Mutating an antibody against copper resistance protein CopC

An arginine stands on one strand of CopC, a copper resistance protein from Alphaproteobacteria, offering a positive charge to pair with and a long side chain to lie against. The site around it includes a methionine, a leucine and a short glycine-alanine loop. Our binder is an antibody Fv, a pair of heavy and light variable domains.

The target sequence: MLKSLIVAFSLLAAGPALAQHAHGAQKGPNGGPLEDVAGVHAELVVSGETLTFHVVDEAGKPVDTAGFTGSAMLASGADRKTIQLTAGGQTLAGTAPSTIVKGTAVTLLIKTPAGKSGQAKFTTP

The starting design: VH: EVQLVQSGAEVKKPGSSVKVSCKASGYTFTDFFMHWVRQAPGQGLEWIGEIYPEDGSAKYNQKFKDRATLTVDKSTSTAYMELSSLRSEDTAVYYCARELEGDDLYPLAVWGQGTLVTVSS VL: DIQMTQSPSSVSASVGDRVTITCKASQSVFILLAWYQQKPGKSPKLLIYKADTLASGVPSRFSDSGSGTDFTLTISSLQPEDFATYFCQQLLYYPFTFGGGTKVEIK

Predicted structure:
């Protein structure tokens, strides 16, 4: 009896990491939305036409992004564009062809030097 | 079951226009981009453009910008591709294709059966 | 426009053979690459997207390796249903161009 309940609770707990982070509420040190991707954390900061992702590890330590590759897909209704990102020490950044408005959906896609890929979604502040 | 069913084969003269239809079923038509791709006999695939059915916004391969028009009819869940000023090199099978389910991904997961357009004098 | 160059244009192979098909982009497309299978008289079918992710229902004998400009589709042990033409497509820059195709034929 008790062994069956333990198995059931294990199955019911199959998503604790998703619940524990409360993704829509997390902010990074620069006040931007923070998301998990490819084993690191990325914080989105938008300034004019520039998207900047500040990259930290799971302990919050800044990550050298040399060897990272990535793109950001921006969507506002049917208007969508893909921007290649450039490593900038501890950031991945790119420039959109026009000013990035609040509420733009952003999909970050990155690959680490170790070959690990990941995807994260943001809404611009 | 998700399906894209296209209109039948067409034979056209040079200089005329063709309008190919693509009726979607089994999903929410306005949630997914629809693409158009063609394939000349024995040849590879060529991307024509895409349309977002929710608002009718379209993007085109520059090669076709002045001759291709993509439209939708939301009430019938039907996408259309019109190609004008037809030439013999426009002889091809024309496909509609819907993007894979999932936000912000472009790969073409669902294809219509294709519509052969033959342009001959 | 990004030019997608596939090689070889055709390959003759026997059931059980390992088949490799390459796709080279004229500039980096990151991992935004898809592979399609097309049988005679049929529409293309999505096999792989984001360079290494198998589409639903695609057998594990299909795989891709690569990132940037050079991509390789591998069929680890060719089956009778795998005789088809294969196309790559880049999905980073408009227009979303395709490779010229590789026809896999029975030896």
């Amino acid at each position: 009896m008790l062994k069956s309940l333990i198995v059931a609770f294990s199955l019911l707990a199959a998503g604790p990491a998703l619940a524990q982070h409360a993704h829509g509420a997390q902010k990074g040190p620069n006040g931007g939305p923070l998301e998990d991707v490819a084993g690191v954390h990325a914080e989105l900061v938008v300034s004019g036409e520039t998207l900047t992702f500040h990259v930290v590890d799971e302990a919050g330590k800044p990550v050298d992004t040399a060897g990272f590759t990535g793109s950001a897909m921006l969507a506002s209704g049917a208007d969508r564009k893909t921007i290649q990102l450039t490593a900038g020490g501890q950031t991945l950044a790119g420039t959109a062809p026009s000013t990035i408005v609040k509420g733009t959906a952003v999909t970050l896609l990155i690959k680490t030097p170790a070959g690990k890929s990941g995807q994260a979604k943001f809404t611009t502040p | 079951e998700v399906q894209l069913v296209q209109s039948g084969a067409e034979v056209k003269k040079p200089g005329s226009s063709v309008k190919v239809s693509c009726k979607a079923s089994g999903y929410t038509f306005t949630d997914f981009f629809m693409h158009w791709v063609r394939q000349a006999p024995g040849q590879g695939l060529e991307w024509i453009g895409e349309i977002y059915p929710e608002d009718g916004s379209a993007k085109y391969n520059q090669k076709f910008k002045d001759r291709a028009t993509l439209t939708v009819d939301k009430s019938t869940s039907t996408a259309y591709m019109e190609l004008s000023s037809l030439r013999s090199e426009d002889t091809a099978v024309y496909y509609c294709a819907r993007e894979l389910e999932g936000d912000d991904l472009y790969p073409l997961a669902v294809w219509g059966q294709g519509t052969l357009v033959t342009v001959s004098s | 426009d990004i030019q997608m160059t596939q090689s070889p244009s055709s390959v003759s192979a026997s059931v059980g053979d390992r088949v490799t098909i390459t796709c080279k982009a004229s500039q980096s497309v990151f991992i935004l690459l898809a592979w399609y299978q097309q049988k005679p008289g049929k529409s293309p079918k999505l096999l792989i997207y984001k360079a290494d992710t198998l589409a639903s229902g695609v057998p594990s004998r299909f795989s891709d390796s690569g990132s940037g400009t050079d991509f390789t589709l591998t069929i680890s042990s060719l089956q009778p249903e795998d005789f088809a033409t294969y196309f790559c497509q880049q999905l980073l820059y408009y227009p979303f161009t395709f490779g010229g195709g590789t026809k896999v034929e029975i030896k």

That arginine is target R80. Antibody residues are marked heavy or light, and numbering runs sequentially along each chain, without an antibody numbering scheme. Every structure and binding change here is computed rather than measured. Each mutant is made from, and compared with, the best version so far, which we call the working design.

Light L32 only grazes target S71, T82 and L109. Does light L32V damage the interface? No, it is predicted to benefit binding greatly. The valine settles against target L109 and the pose shifts. Light L92 gains packing with target M73 and a backbone hydrogen bond to T82, and light Y93 bonds to target S71, although heavy E50 loses its salt bridge to R80. The shorter side chain probably lets the light chain seat better. This mutant becomes the working design.

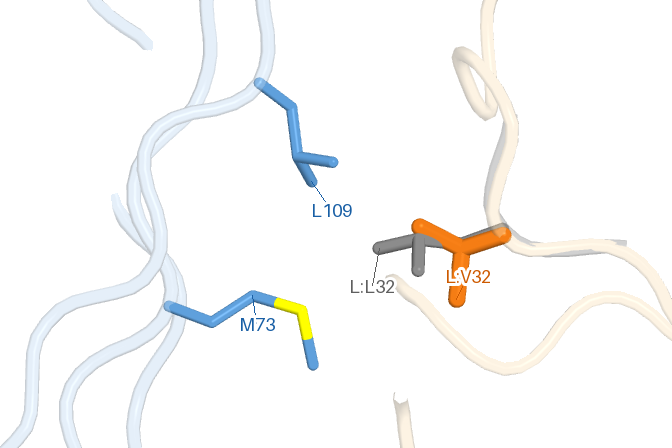
Light L32V beside target M73 and L109, with the old side chain gray, the new one orange and the target's residues blue. These views use one predicted model apiece and draw its polar contacts as dashes; a bond that most other predictions lack is treated as absent in the text.

Heavy E99 forms a salt bridge with target R80, while light F30 lies across target T69, G70, S71, L109, I110 and K111. What verdict describes the consequence of heavy E99W/light F30S? Decline, and the predicted decline is large. No reliable pose emerges. A charge pair and a broad aromatic contact are removed together, so we cannot apportion the blame.

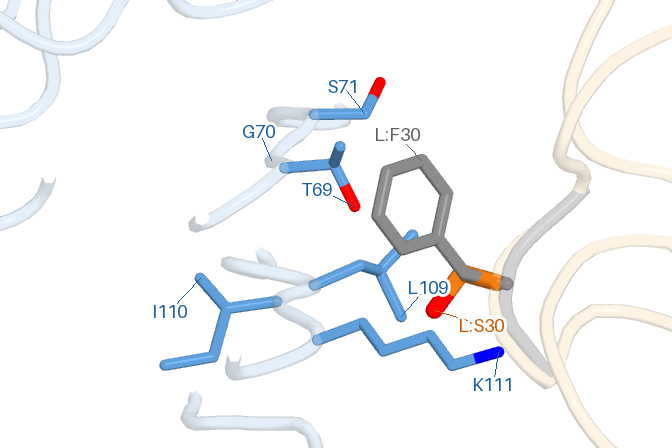
Light F30S with target T69, G70, S71, L109, I110 and K111.

Light L92 rests against target M73 and T82 and makes a backbone hydrogen bond to the latter. Is light L92V expected to enhance affinity or reduce it? It is expected to reduce it sharply. Valine keeps the hydrogen bond and touches target L109, but the packing on M73 and T82 goes, as does that of light Y93 on target Q84. Leucine's reach and shape seem to suit this spot.

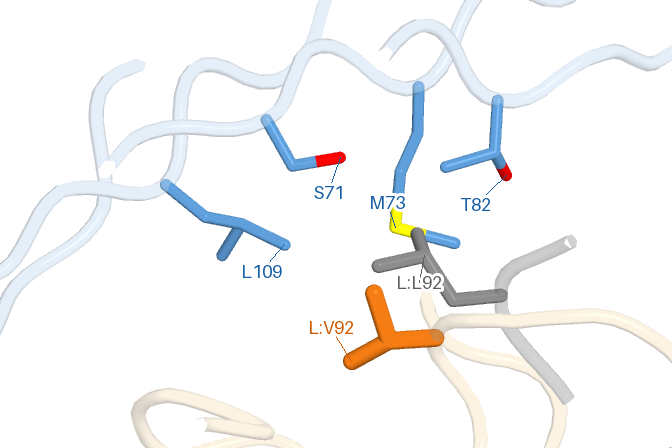
Light L92V among target S71, M73, T82 and L109.

Heavy Y52 covers the target loop at G77 and A78, and heavy D103 pairs with target K121. Is heavy Y52V/D103Q bad news for binding? Yes, the prediction is very bad news. Valine reaches only A78, and glutamine finds no lasting contact. Reduced coverage of the loop, the missing salt bridge or both could be responsible.

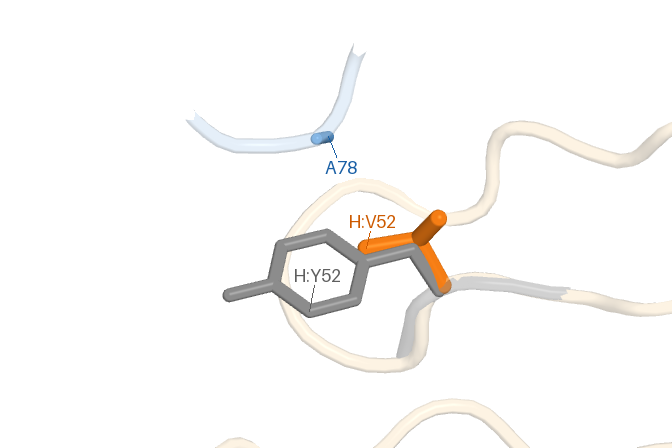
Heavy Y52V next to target A78.

Return to light F30, whose ring spans target T69 to S71 and L109 to K111. Should we prioritize light F30R when choosing binders to make? No, predicted binding falls steeply. The complex cannot be modelled with confidence, but a plausible reason is that arginine replaces a nonpolar ring with a positive charge near target K111.

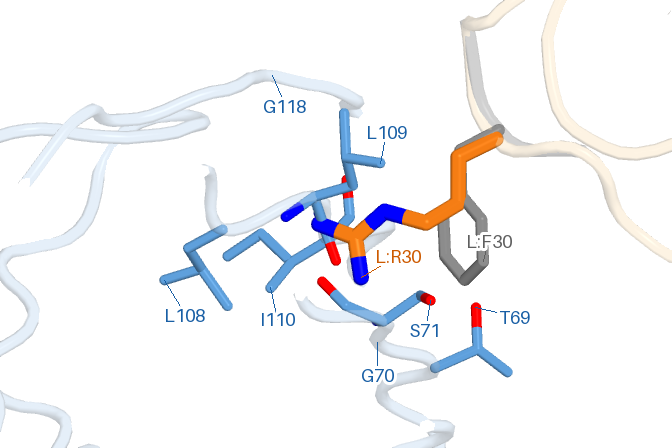
Light F30R with target residues including T69, G70, S71, L109 and I110.

Heavy Y106 leans on both target M73 and R80. What does heavy Y106L do to affinity? It greatly reduces the computed affinity, and leaves the pose uncertain. An aromatic ring can interact well with methionine sulfur and with arginine's flat charged group, and leucine's hydrophobicity is probably no substitute.

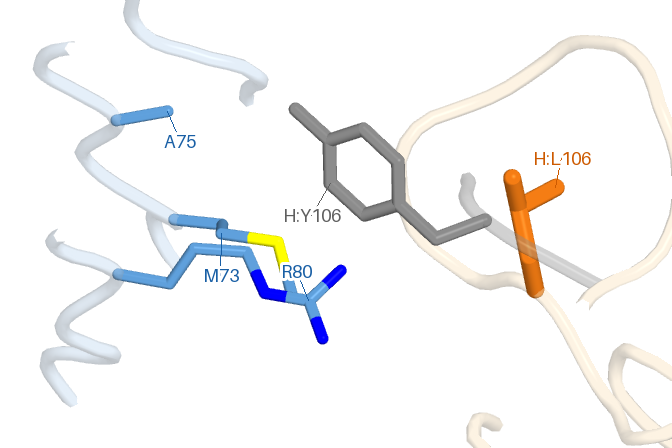
Heavy Y106L beside target M73, A75 and R80.

Now put lysine where light F30 lies over the target strands bearing G70 and L109. Does light F30K harm the interface? Yes, binding is predicted to suffer badly. There is no dependable pose to inspect. Since glycine has no side chain, G70 offers a flat resting place for a ring, which may explain why neither lysine nor arginine serves. The serine double mutant fits that reading too.

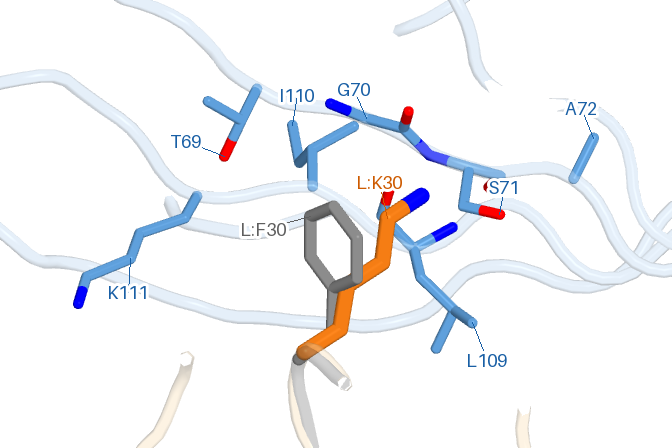
Light F30K with target T69 to A72 and L109 to K111.

Heavy F33 sits against target A78 and R80. What follows from heavy F33D? Decline, a steep one in predicted binding, with no trustworthy placement of the antibody. An acid near an arginine sounds attractive, but short, charged aspartate presumably cannot replace the ring's packing surface.

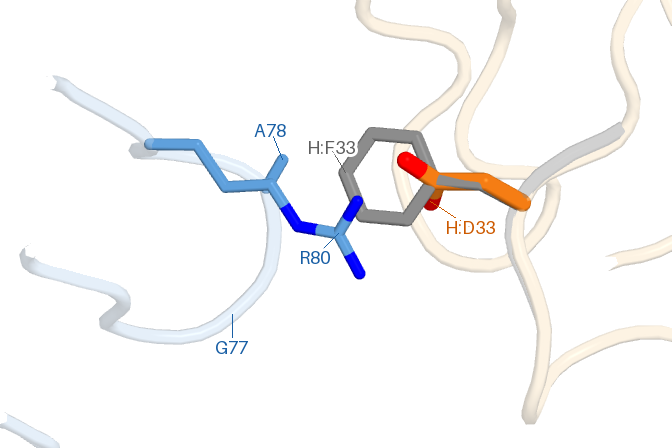
Heavy F33D near target G77, A78 and R80.

Heavy D103 makes its salt bridge to target K121. Should we expect heavy D103Y to strengthen or weaken binding? The expectation is much weaker binding, and the pose is unresolved. Tyrosine, like the glutamine tried earlier, lacks the negative charge, which suggests that this lysine wants an acidic partner. The added bulk may also matter.

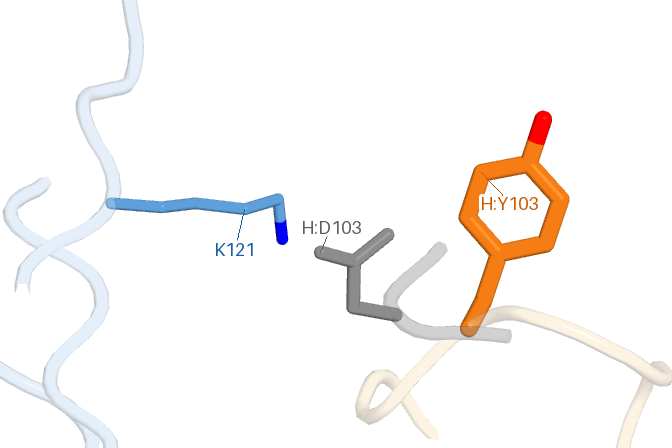
Heavy D103Y with target K121.

Heavy E99 pairs with target R80, and light L92 contacts target M73 and T82. Does heavy E99D/light L92M spell trouble? Yes, serious trouble for predicted binding, and no convincing complex results. Aspartate keeps the charge but shortens the reach, while methionine stays nonpolar but loses the branch. Either change of geometry might be the cause.

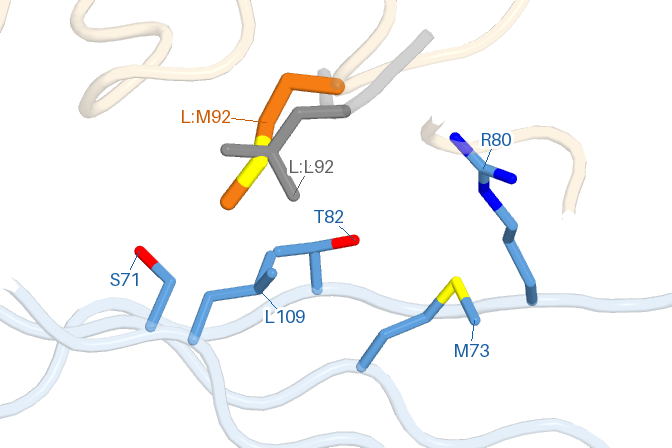
Light L92M among target S71, M73, R80, T82 and L109.

Light L91 makes only glancing contact with target M73. Does light L91S deserve priority? Yes, predicted binding rises. Serine hardly touches M73 either, but elsewhere heavy E50 regains its salt bridge to target R80. The benefit therefore looks indirect, with a smaller residue perhaps giving the chains room to settle around the arginine. Light L91S joins light L32V in the working design.

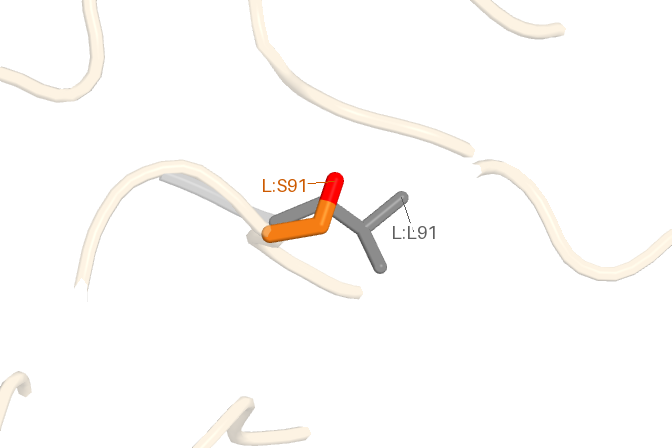
Light L91S, with no target residue close enough to be drawn.

Heavy F33 still contacts target A78 and R80, and light S91 just brushes target M73. What happens to affinity with heavy F33H/light S91K? It is predicted to drop a long way, and the binding geometry is unclear. Histidine is a smaller, more polar ring, and lysine may bring positive charge toward R80, but this mutant cannot separate the two effects.

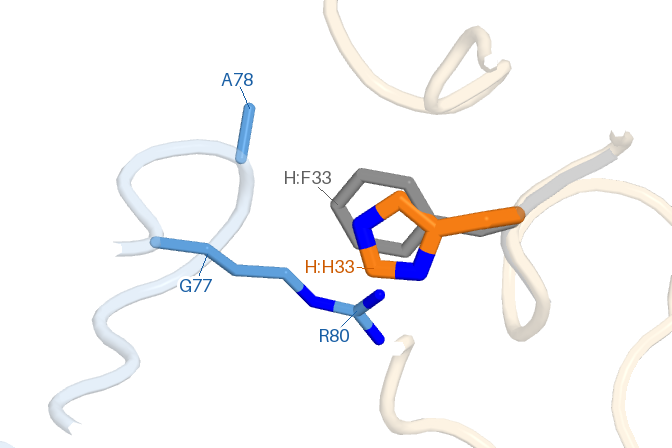
Heavy F33H beside target G77, A78 and R80.

Take light S91 alone, with its faint contact to target M73. Does light S91R damage the interface? Yes, modelled binding suffers severely. The new arginine lies close to target R80, heavy E50 loses its salt bridge to that residue, and heavy D104 no longer rests on target K121. Repulsion between like charges is the likely reason, and could apply to the lysine as well.

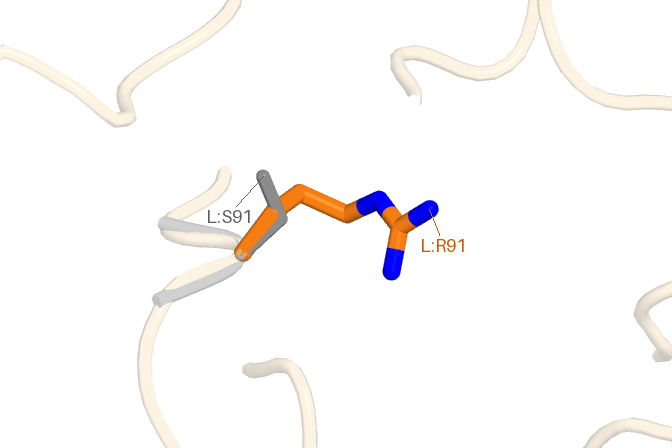
Light S91R, with no target residue within drawing distance.

Heavy Y52 lies over target G77 and A78. Which word sums up heavy Y52V on its own? Decline, a clear one in predicted binding. Valine retains A78 but loses G77, and the bridge from heavy E50 to target R80 disappears. The ring probably both covers the loop and steadies its surroundings. The larger fall with heavy Y52V/D103Q suggests that losing the aspartate adds harm, though the working design differs between the two comparisons.

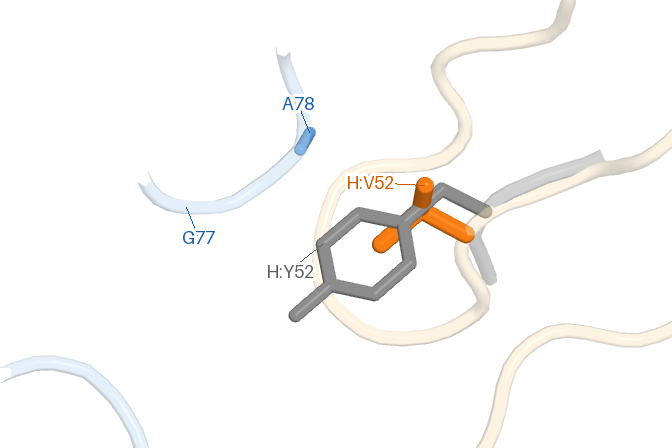
Heavy Y52V with target G77 and A78.

Heavy F33 touches target A78 and R80, and heavy Y52 touches target G77 and A78. Is heavy F33V/Y52H affinity-enhancing or affinity-reducing? It is expected to be strongly reducing. Valine keeps only R80, histidine keeps only A78, and light Y93 loses a hydrogen bond to target Q84. Two smaller side chains apparently cover too little of this region, although their separate shares are unknown.

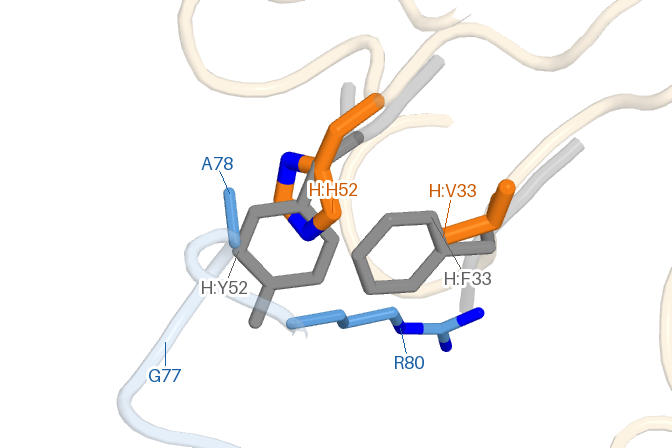
Heavy F33V/Y52H around target G77, A78 and R80.

Heavy S57 skims target A78, while light I31 rests on target L109 and Q119. Is heavy S57G/light I31H bad news for binding? No, it is good news, as predicted binding improves. Glycine remains at the fringe of A78. Histidine gives up L109 but keeps its contact with Q119 and adds a hydrogen bond to it. Meanwhile light L92 picks up target L109, and light S67 loses a hydrogen bond to target S117. Histidine may suit the glutamine's amide, and glycine may ease its own loop, but neither can be credited alone. Both mutations are kept.

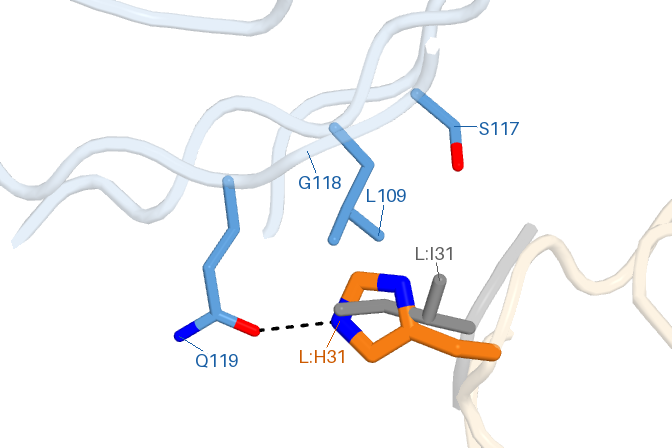
Light I31H with target L109, S117, G118 and Q119.

The best design of the series thus carries heavy S57G and light I31H/L32V/L91S. It is predicted to bind far better than the start, and its interface is modelled with confidence.

Its sequence: VH: EVQLVQSGAEVKKPGSSVKVSCKASGYTFTDFFMHWVRQAPGQGLEWIGEIYPEDGGAKYNQKFKDRATLTVDKSTSTAYMELSSLRSEDTAVYYCARELEGDDLYPLAVWGQGTLVTVSS VL: DIQMTQSPSSVSASVGDRVTITCKASQSVFHVLAWYQQKPGKSPKLLIYKADTLASGVPSRFSDSGSGTDFTLTISSLQPEDFATYFCQQSLYYPFTFGGGTKVEIK

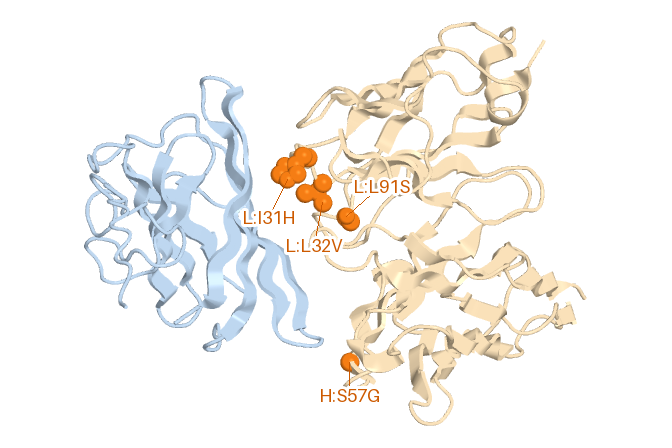
The whole final complex, with the target pale blue, the binder pale orange and the side chains that differ from the start as orange spheres.

So what does CopC want from a binder? Around target R80, the predictions favor acids at heavy E50 and E99 and aromatic rings at heavy F33 and Y106, with heavy Y52 covering the neighboring loop. They also favor an acid near target K121, supplied by heavy D103 earlier in the series and by heavy D104 in the final complex.

Across the target strands, they favor a flat ring at light F30, a compact valine at light 32 against target L109, and leucine at light 92 to reach target M73 and T82. Light 91 does best as a small, neutral serine. A hydrogen-bonding histidine at light 31 is favored in company with glycine at heavy 57. The predictions argue against shrinking the aromatic contacts, shortening light L92, removing the acids that face the target's basic residues, and placing positive charge at light 30 or 91.